# Substitutions in a minibinder against a Lactobacillales integrative and conjugative element protein

The starting design was a 63-residue, three-helix minibinder that lay against its target, an integrative and conjugative element protein from Lactobacillales, mainly through helices 2 and 3. All structures and binding outcomes were computed predictions, not measurements.

Target sequence: METRNEKFRRLSEARMTKVFSILNILRNQSDKSKYSFSEADIKELFGALEQKGEEIKEFFTSPITIKTVNLKQEFNYSSTDTSNDKEVYFKKLSTARVEKIFSLMNLLTNLSNKSNYSYNDWEIEELFTAYDEEVKKCKVFFEEKRTVFKYSEQAIKY

Starting design: QTDEEDDAEFARAIAKLSAKEREQLIQFLKRLIAIVKRRGDGLYFRKQAKQFEKQLRMVEAAS

Here is the predicted structure of the unmutated complex.
Amino acid sequence: METRNEKFRRLSEARMTKVFSILNILRNQSDKSKYSFSEADIKELFGALEQKGEEIKEFFTSPITIKTVNLKQEFNYSSTDTSNDKEVYFKKLSTARVEKIFSLMNLLTNLSNKSNYSYNDWEIEELFTAYDEEVKKCKVFFEEKRTVFKYSEQAIKY
Amino acid sequence: QTDEEDDAEFARAIAKLSAKEREQLIQFLKRLIAIVKRRGDGLYFRKQAKQFEKQLRMVEAAS
């Protein structure tokens, strides 16, 4: 018979593994030969993923089981730029990927029910630390790399 | 499912809570609102904050 902790670990591992799979697909959208994206949209996309992690973690640190809060699965960019096909395609696919991650993350909240599952604080910290790390690894692929160093024009002279 | 259907479902769920459980839900929602508002001013974050703020008002009104 599977214990409540073994069940928690099995289901949380399976769901987070699916999240990581989608993050790896999302990472491929950093290919600028196929897609175009703005810095503002990347900040909003990854900010939303980071906030979702913090949001879902709160369910596990609550002193009571929270079953009643409706968690939206929708993601929308603030930008409405439609002038570039590569950018439109980027937004369409990344929105779908983010919403799937939201669906899986929202599903994790079912595991916070202490009547059905047993877990300790370090398991929760490890789970959400891993999520945060994989989100950051994905985000790095979208960042411009600094290849040149120069002092600012306002450097002090002596 | 529509926003009205979601709201009705939430209202029914909070009616089943004890006063202590409602107070804990109020504090939980306040923490979620704080998390969202630290992220800044994008459309997603504003929509999330509005949703949680609406739910908070509903629980406070039921308390």

Binder helix 2 ran along an acidic target helix, placing F28, L32 and I35 against it, while R31, R38 and R39 formed salt bridges with its glutamates. Binder helices 1 and 3 met the long target loop that follows. Each step was compared with the reference, the best design up to that point. Substitutions are all in the binder.

Step 1. Per the model, F52->N moved binding sharply downward, and the start remained the reference. In helix 3, F52 had rested against target E55 and L71, whereas the variant could not be placed reliably. A small polar amide probably could not replace the ring's nonpolar contact with both the target helix and loop.

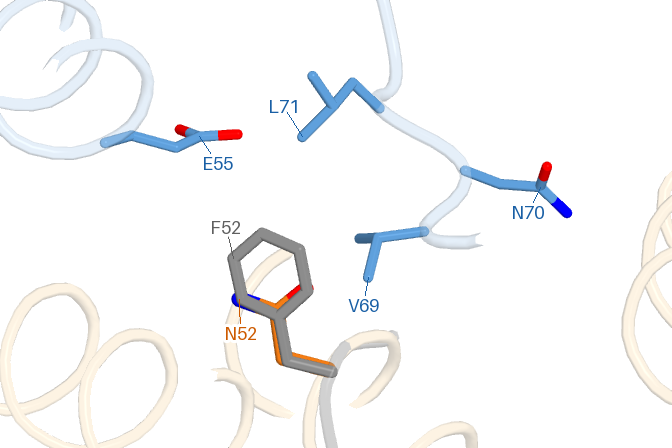
F52->N laid onto the earlier design's pose, with the old side chain gray, the new one orange, and target E55, V69, N70 and L71 blue. The close-ups each come from a single predicted structure, whose polar contacts are dashed; the description keeps to bonds found in a majority of the models.

Step 2. The D3->Q/F45->Q variant was modelled as a stronger binder and became the reference. In helix 3, Q45 traded the ring's contacts with target G47 and A48 for a hydrogen bond to target Q51, and neighbouring Y44 gained one to target K52. In helix 1, Q3 gave up a salt bridge to target K72. The new bonds may have outweighed these losses, but neither substitution was tested alone.

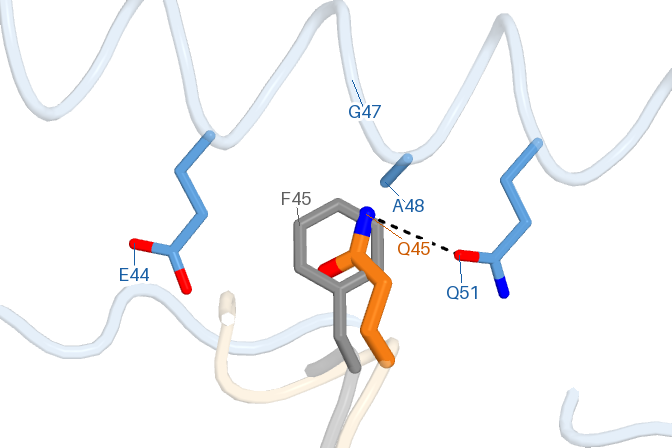
F45->Q with target E44, G47, A48 and Q51.

Step 3. Under L32->I/Q55->R, interaction was predicted to be disfavoured, and the pair was dropped. In helix 2, I32 kept leucine's contact with target E55 but not E58. In helix 3, R55 lost glutamine's hydrogen bond to the target T68 backbone and only grazed target N70. Either loss could have been responsible.

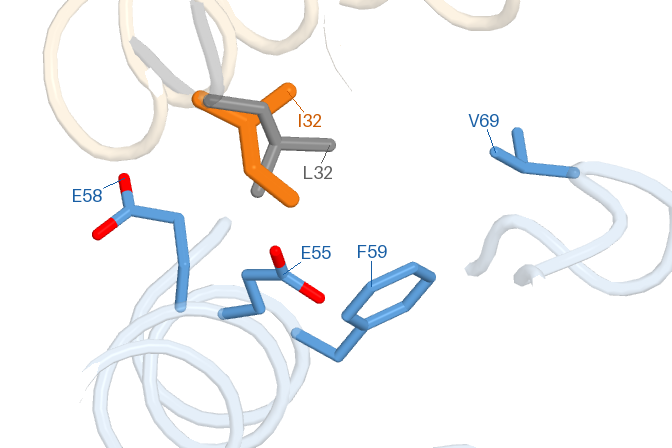
L32->I with target E55, E58, F59 and V69.

Step 4. L25->K/L29->R/G42->H appeared to impair predicted binding severely and was not kept. The helix 2 leucines had lain against target I66 and V69, which their charged replacements hardly reached. H42, in a binder loop, met target E44, but binder L43 lost its backbone hydrogen bond there. The cost could not be assigned to one substitution.

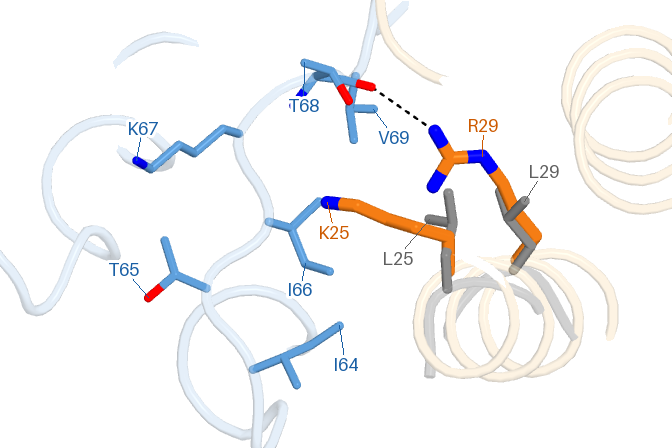
L25->K/L29->R with target residues I64 through V69.

Step 5. Following L29->K/L43->Y, computed binding was essentially unaltered, and the reference stood. K29 drew away from target V69. In helix 3, Y43 added contact with target Y77 but lost backbone hydrogen bonds to target E44 and S78. Gains and losses may have cancelled; a charge at position 29 was tolerated in this pairing.

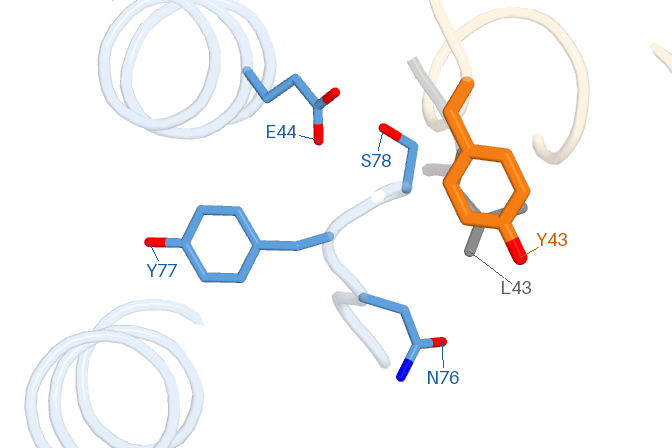
L43->Y with target E44, N76, Y77 and S78.

Step 6. After Q51->N, modelled binding moved upward, making this variant the reference. Binder N51, in helix 3, stayed against target K72 and hydrogen-bonded to the target N70 backbone, while binder Q48 gained a bond to target E55. The shorter amide probably fitted the distance to the loop backbone better.

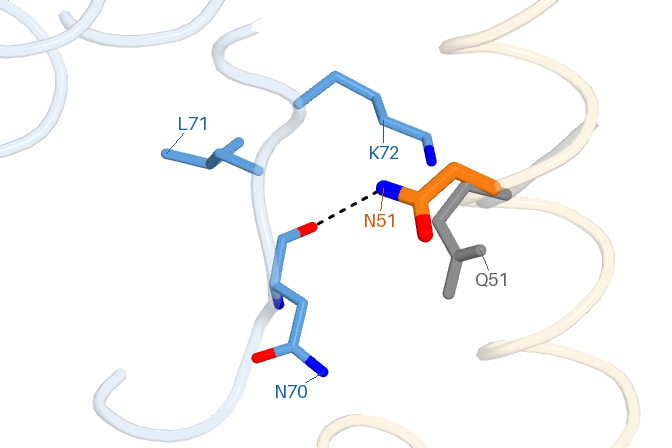
Q51->N with target N70, L71 and K72.

Step 7. The I14->V variant, modelled with the target, seemed no different as a binder and was set aside. Neither side chain at this helix 1 position made lasting target contact, which likely explained the tolerance.

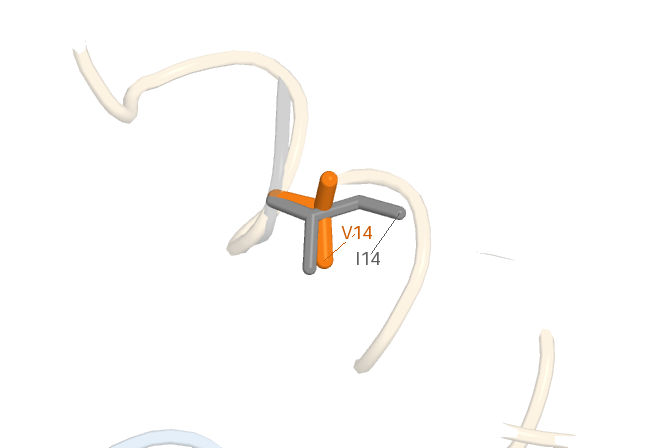
I14->V, with no target residue near enough to be drawn.

Step 8. With F28->M/K47->R, interaction was disfavoured in the model, and the reference was retained. In helix 2, M28 still touched target E58, F59 and S62 but no longer reached target I66 and V69. In helix 3, R47 preserved lysine's hydrogen bond to target N76. The clearest change was at position 28, but its effect was not isolated.

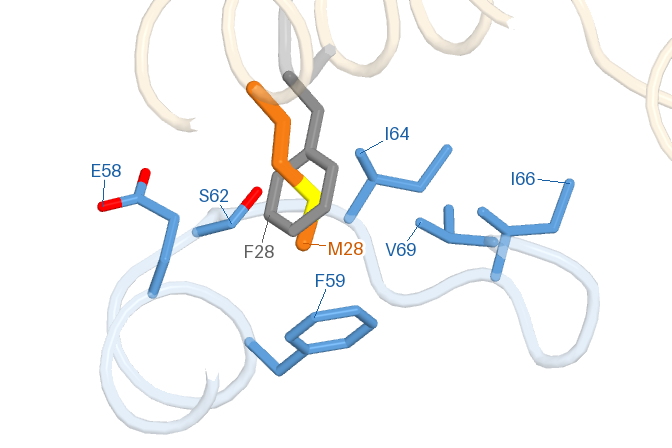
F28->M with target E58, F59, S62, I66 and V69.

Step 9. Y44->N appeared to have little effect on predicted binding and was not adopted. The helix 3 tyrosine had contacted target A48, Q51 and F102 and hydrogen-bonded to target K52 and E55. N44 instead met target F75 and bonded to the target N76 backbone, which may have compensated.

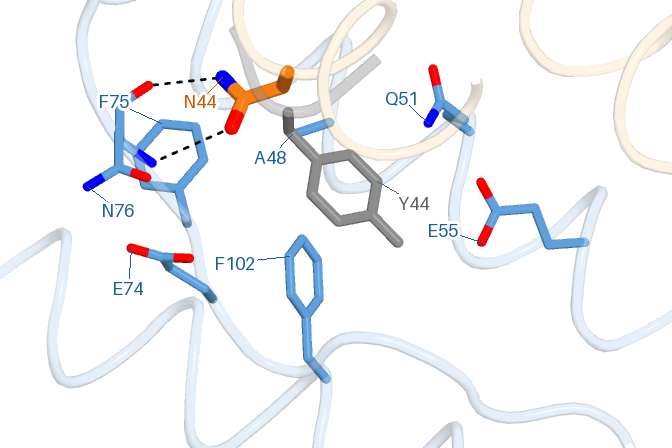
Y44->N with target A48, Q51, E55, F75, N76 and F102.

Step 10. Following R31->Q/V36->H, predicted binding was about the same, so neither helix 2 substitution was kept. Q31 exchanged a salt bridge with target E58 for a hydrogen bond to target S62. H36 bonded to target Q51 and E55, where valine had only touched the former. The added polar contacts plausibly offset the lost charge pair.

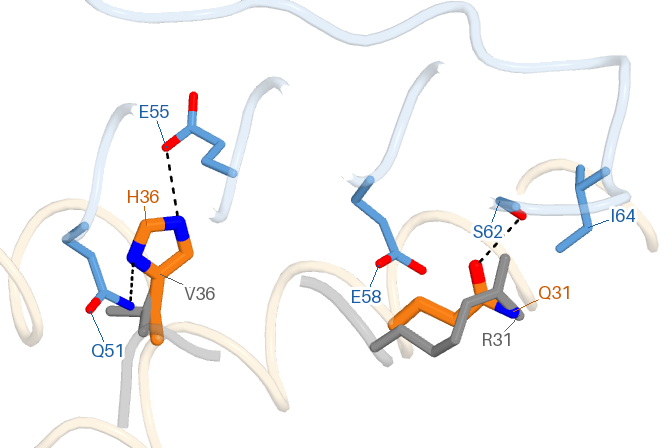
R31->Q/V36->H with target Q51, E55, E58 and S62.

Step 11. Per the model, D6->P/Q45->F moved binding neither up nor down, leaving the reference in place. Position 6, in helix 1, only brushed target N70 either way. F45 regained contact with target G47 and A48, while binder Y44 lost its bond to target K52. This cautioned against crediting step 2 to Q45 alone.

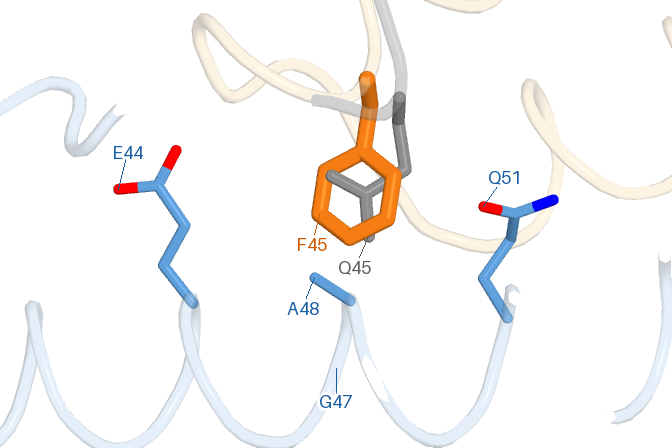
Q45->F with target E44, G47, A48 and Q51.

Step 12. The R39->K/R46->P variant was modelled as a comparable binder and was not carried forward. In helix 2, K39 made no lasting contact, giving up arginine's salt bridges to target E50 and E54. In helix 3, P46 settled against target E74 and N76, whereas R46 had only skimmed target S78. The bridges were apparently either dispensable or compensated for.

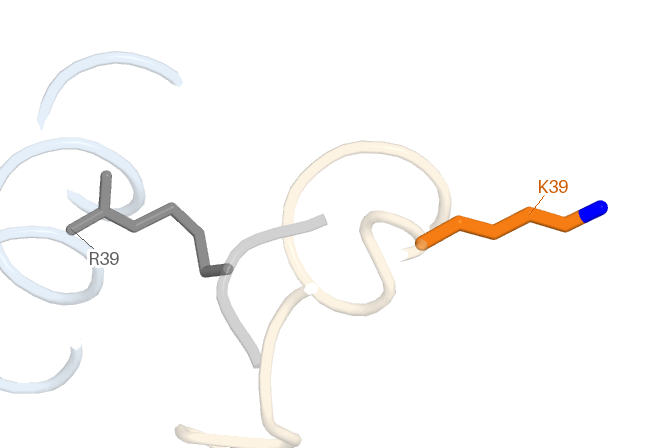
R39->K, with the old binder laid onto the new pose and no target residue near enough to be drawn.

Step 13. Under F28->V/R39->N, computed interaction was largely unaffected, and the reference held. V28 lost nearly all of the ring's packing, and N39 retained only contact with target Q51. Binder L32 newly reached target F59, and binder D6 paired with target K72. These gains did not clearly explain why this variant fared better than the one in step 8.

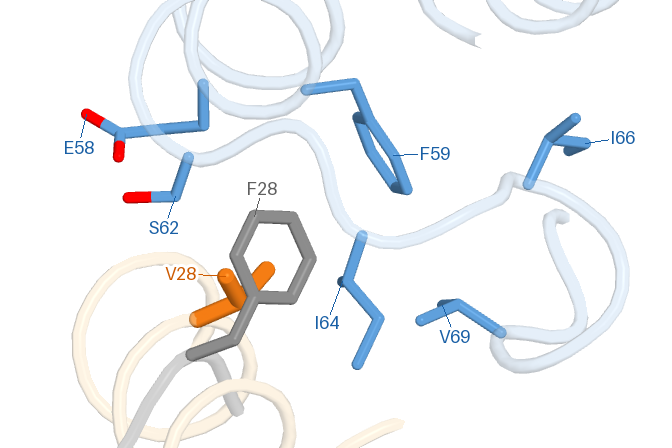
F28->V with target E58, F59, S62, I64, I66 and V69.

Step 14. F10->Y/R39->W/L43->F appeared to improve predicted binding, and the variant became the reference. In helix 1, Y10 kept its contact with target T68, added a hydrogen bond to that backbone and reached target N70. W39 lay against target E50 and Q51, replacing the salt bridges with a hydrogen bond to target E54. F43 gained target Y77 but lost a backbone bond to target E44. Broad rings, two of them able to donate hydrogen bonds, may have suited these surfaces, though their separate contributions were unresolved.

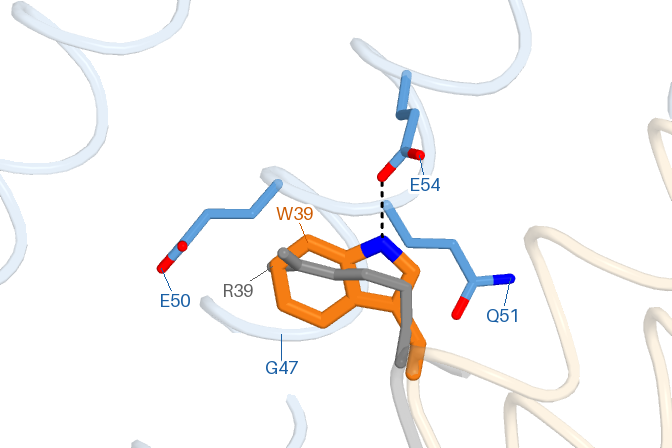
R39->W with target G47, E50, Q51 and E54.

Step 15. Following I35->K, modelled binding was reduced, and isoleucine was retained. In helix 2, I35 had packed against target E54 and E58. K35 formed salt bridges with both, but binder R38 and W39 lost their bonds to target E54. A polar group here may have sacrificed useful nonpolar packing while competing with its neighbours.

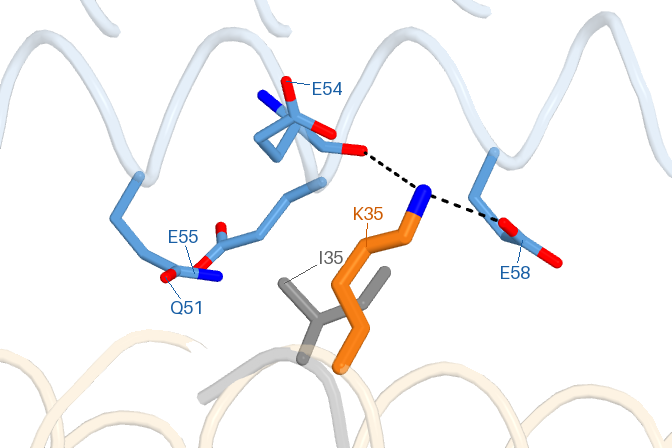
I35->K with target Q51, E54, E55 and E58.

Step 16. After Q24->V/I35->H/K47->Q, predicted binding moved downward, and the variant was dropped. In helix 2, V24 kept contact with target I64, and H35 added hydrogen bonds to target E54 and E58. Q47 shifted its hydrogen bond from target N76 to E74. The result fitted a nonpolar preference at position 35, although the other substitutions could have contributed.

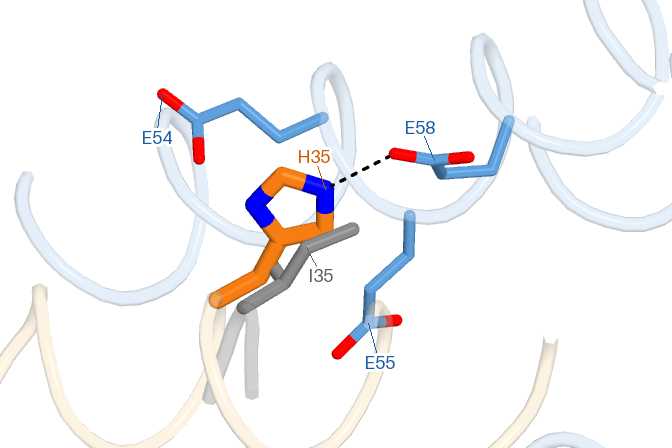
I35->H with target E54, E55 and E58.

Step 17. The L32->H/Y44->I variant was modelled as a far weaker binder, in a different pose, and was rejected. H32 hydrogen-bonded to target E58, against which leucine had packed. I44 touched target N70 instead of tyrosine's partners, target A48, Q51, F75 and F102. Steps 3 and 9 made position 32 the likelier cause, without proving it.

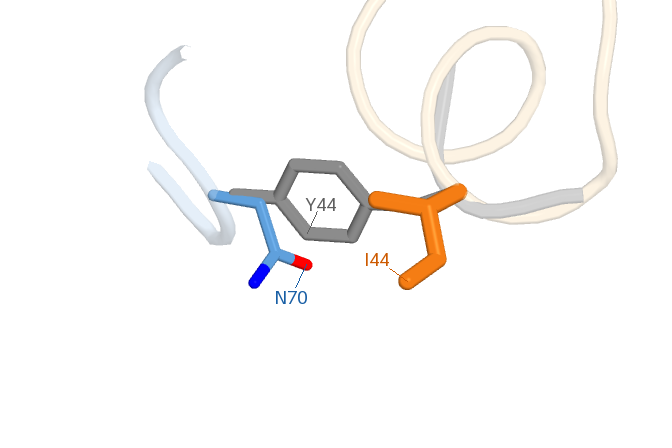
Y44->I with target N70, the old binder laid onto the new pose.

The best design came from step 14. It carried D3->Q/F10->Y/R39->W/L43->F/F45->Q/Q51->N and was predicted to bind far better than the start.

Final design: QTQEEDDAEYARAIAKLSAKEREQLIQFLKRLIAIVKRWGDGFYQRKQAKNFEKQLRMVEAAS

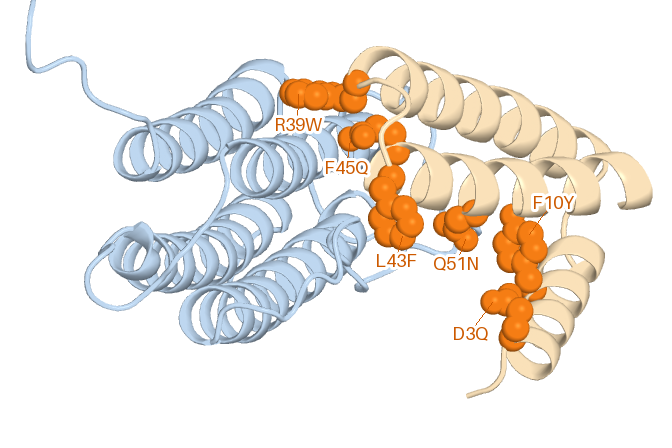
The final complex, with the target pale blue, the binder pale orange, and side chains that differ from the start as orange spheres.

Overall, the predictions favoured nonpolar packing along the target helix despite its acidity: phenylalanine at binder position 52, isoleucine at 35 and, less certainly, leucine at 32. Along the target loop they favoured a short, backbone-bonding amide at binder position 51. Binder aromatics Y10, W39 and F43 were favoured as a group, as were Q3 and Q45 as a pair. Evidence for binder F28 was mixed, and positions 14 and 44 tolerated valine and asparagine, respectively. The predictions argued against asparagine at 52, lysine at 35 despite its salt bridges, and the combinations that replaced L32 or K47 or put charges at both 25 and 29.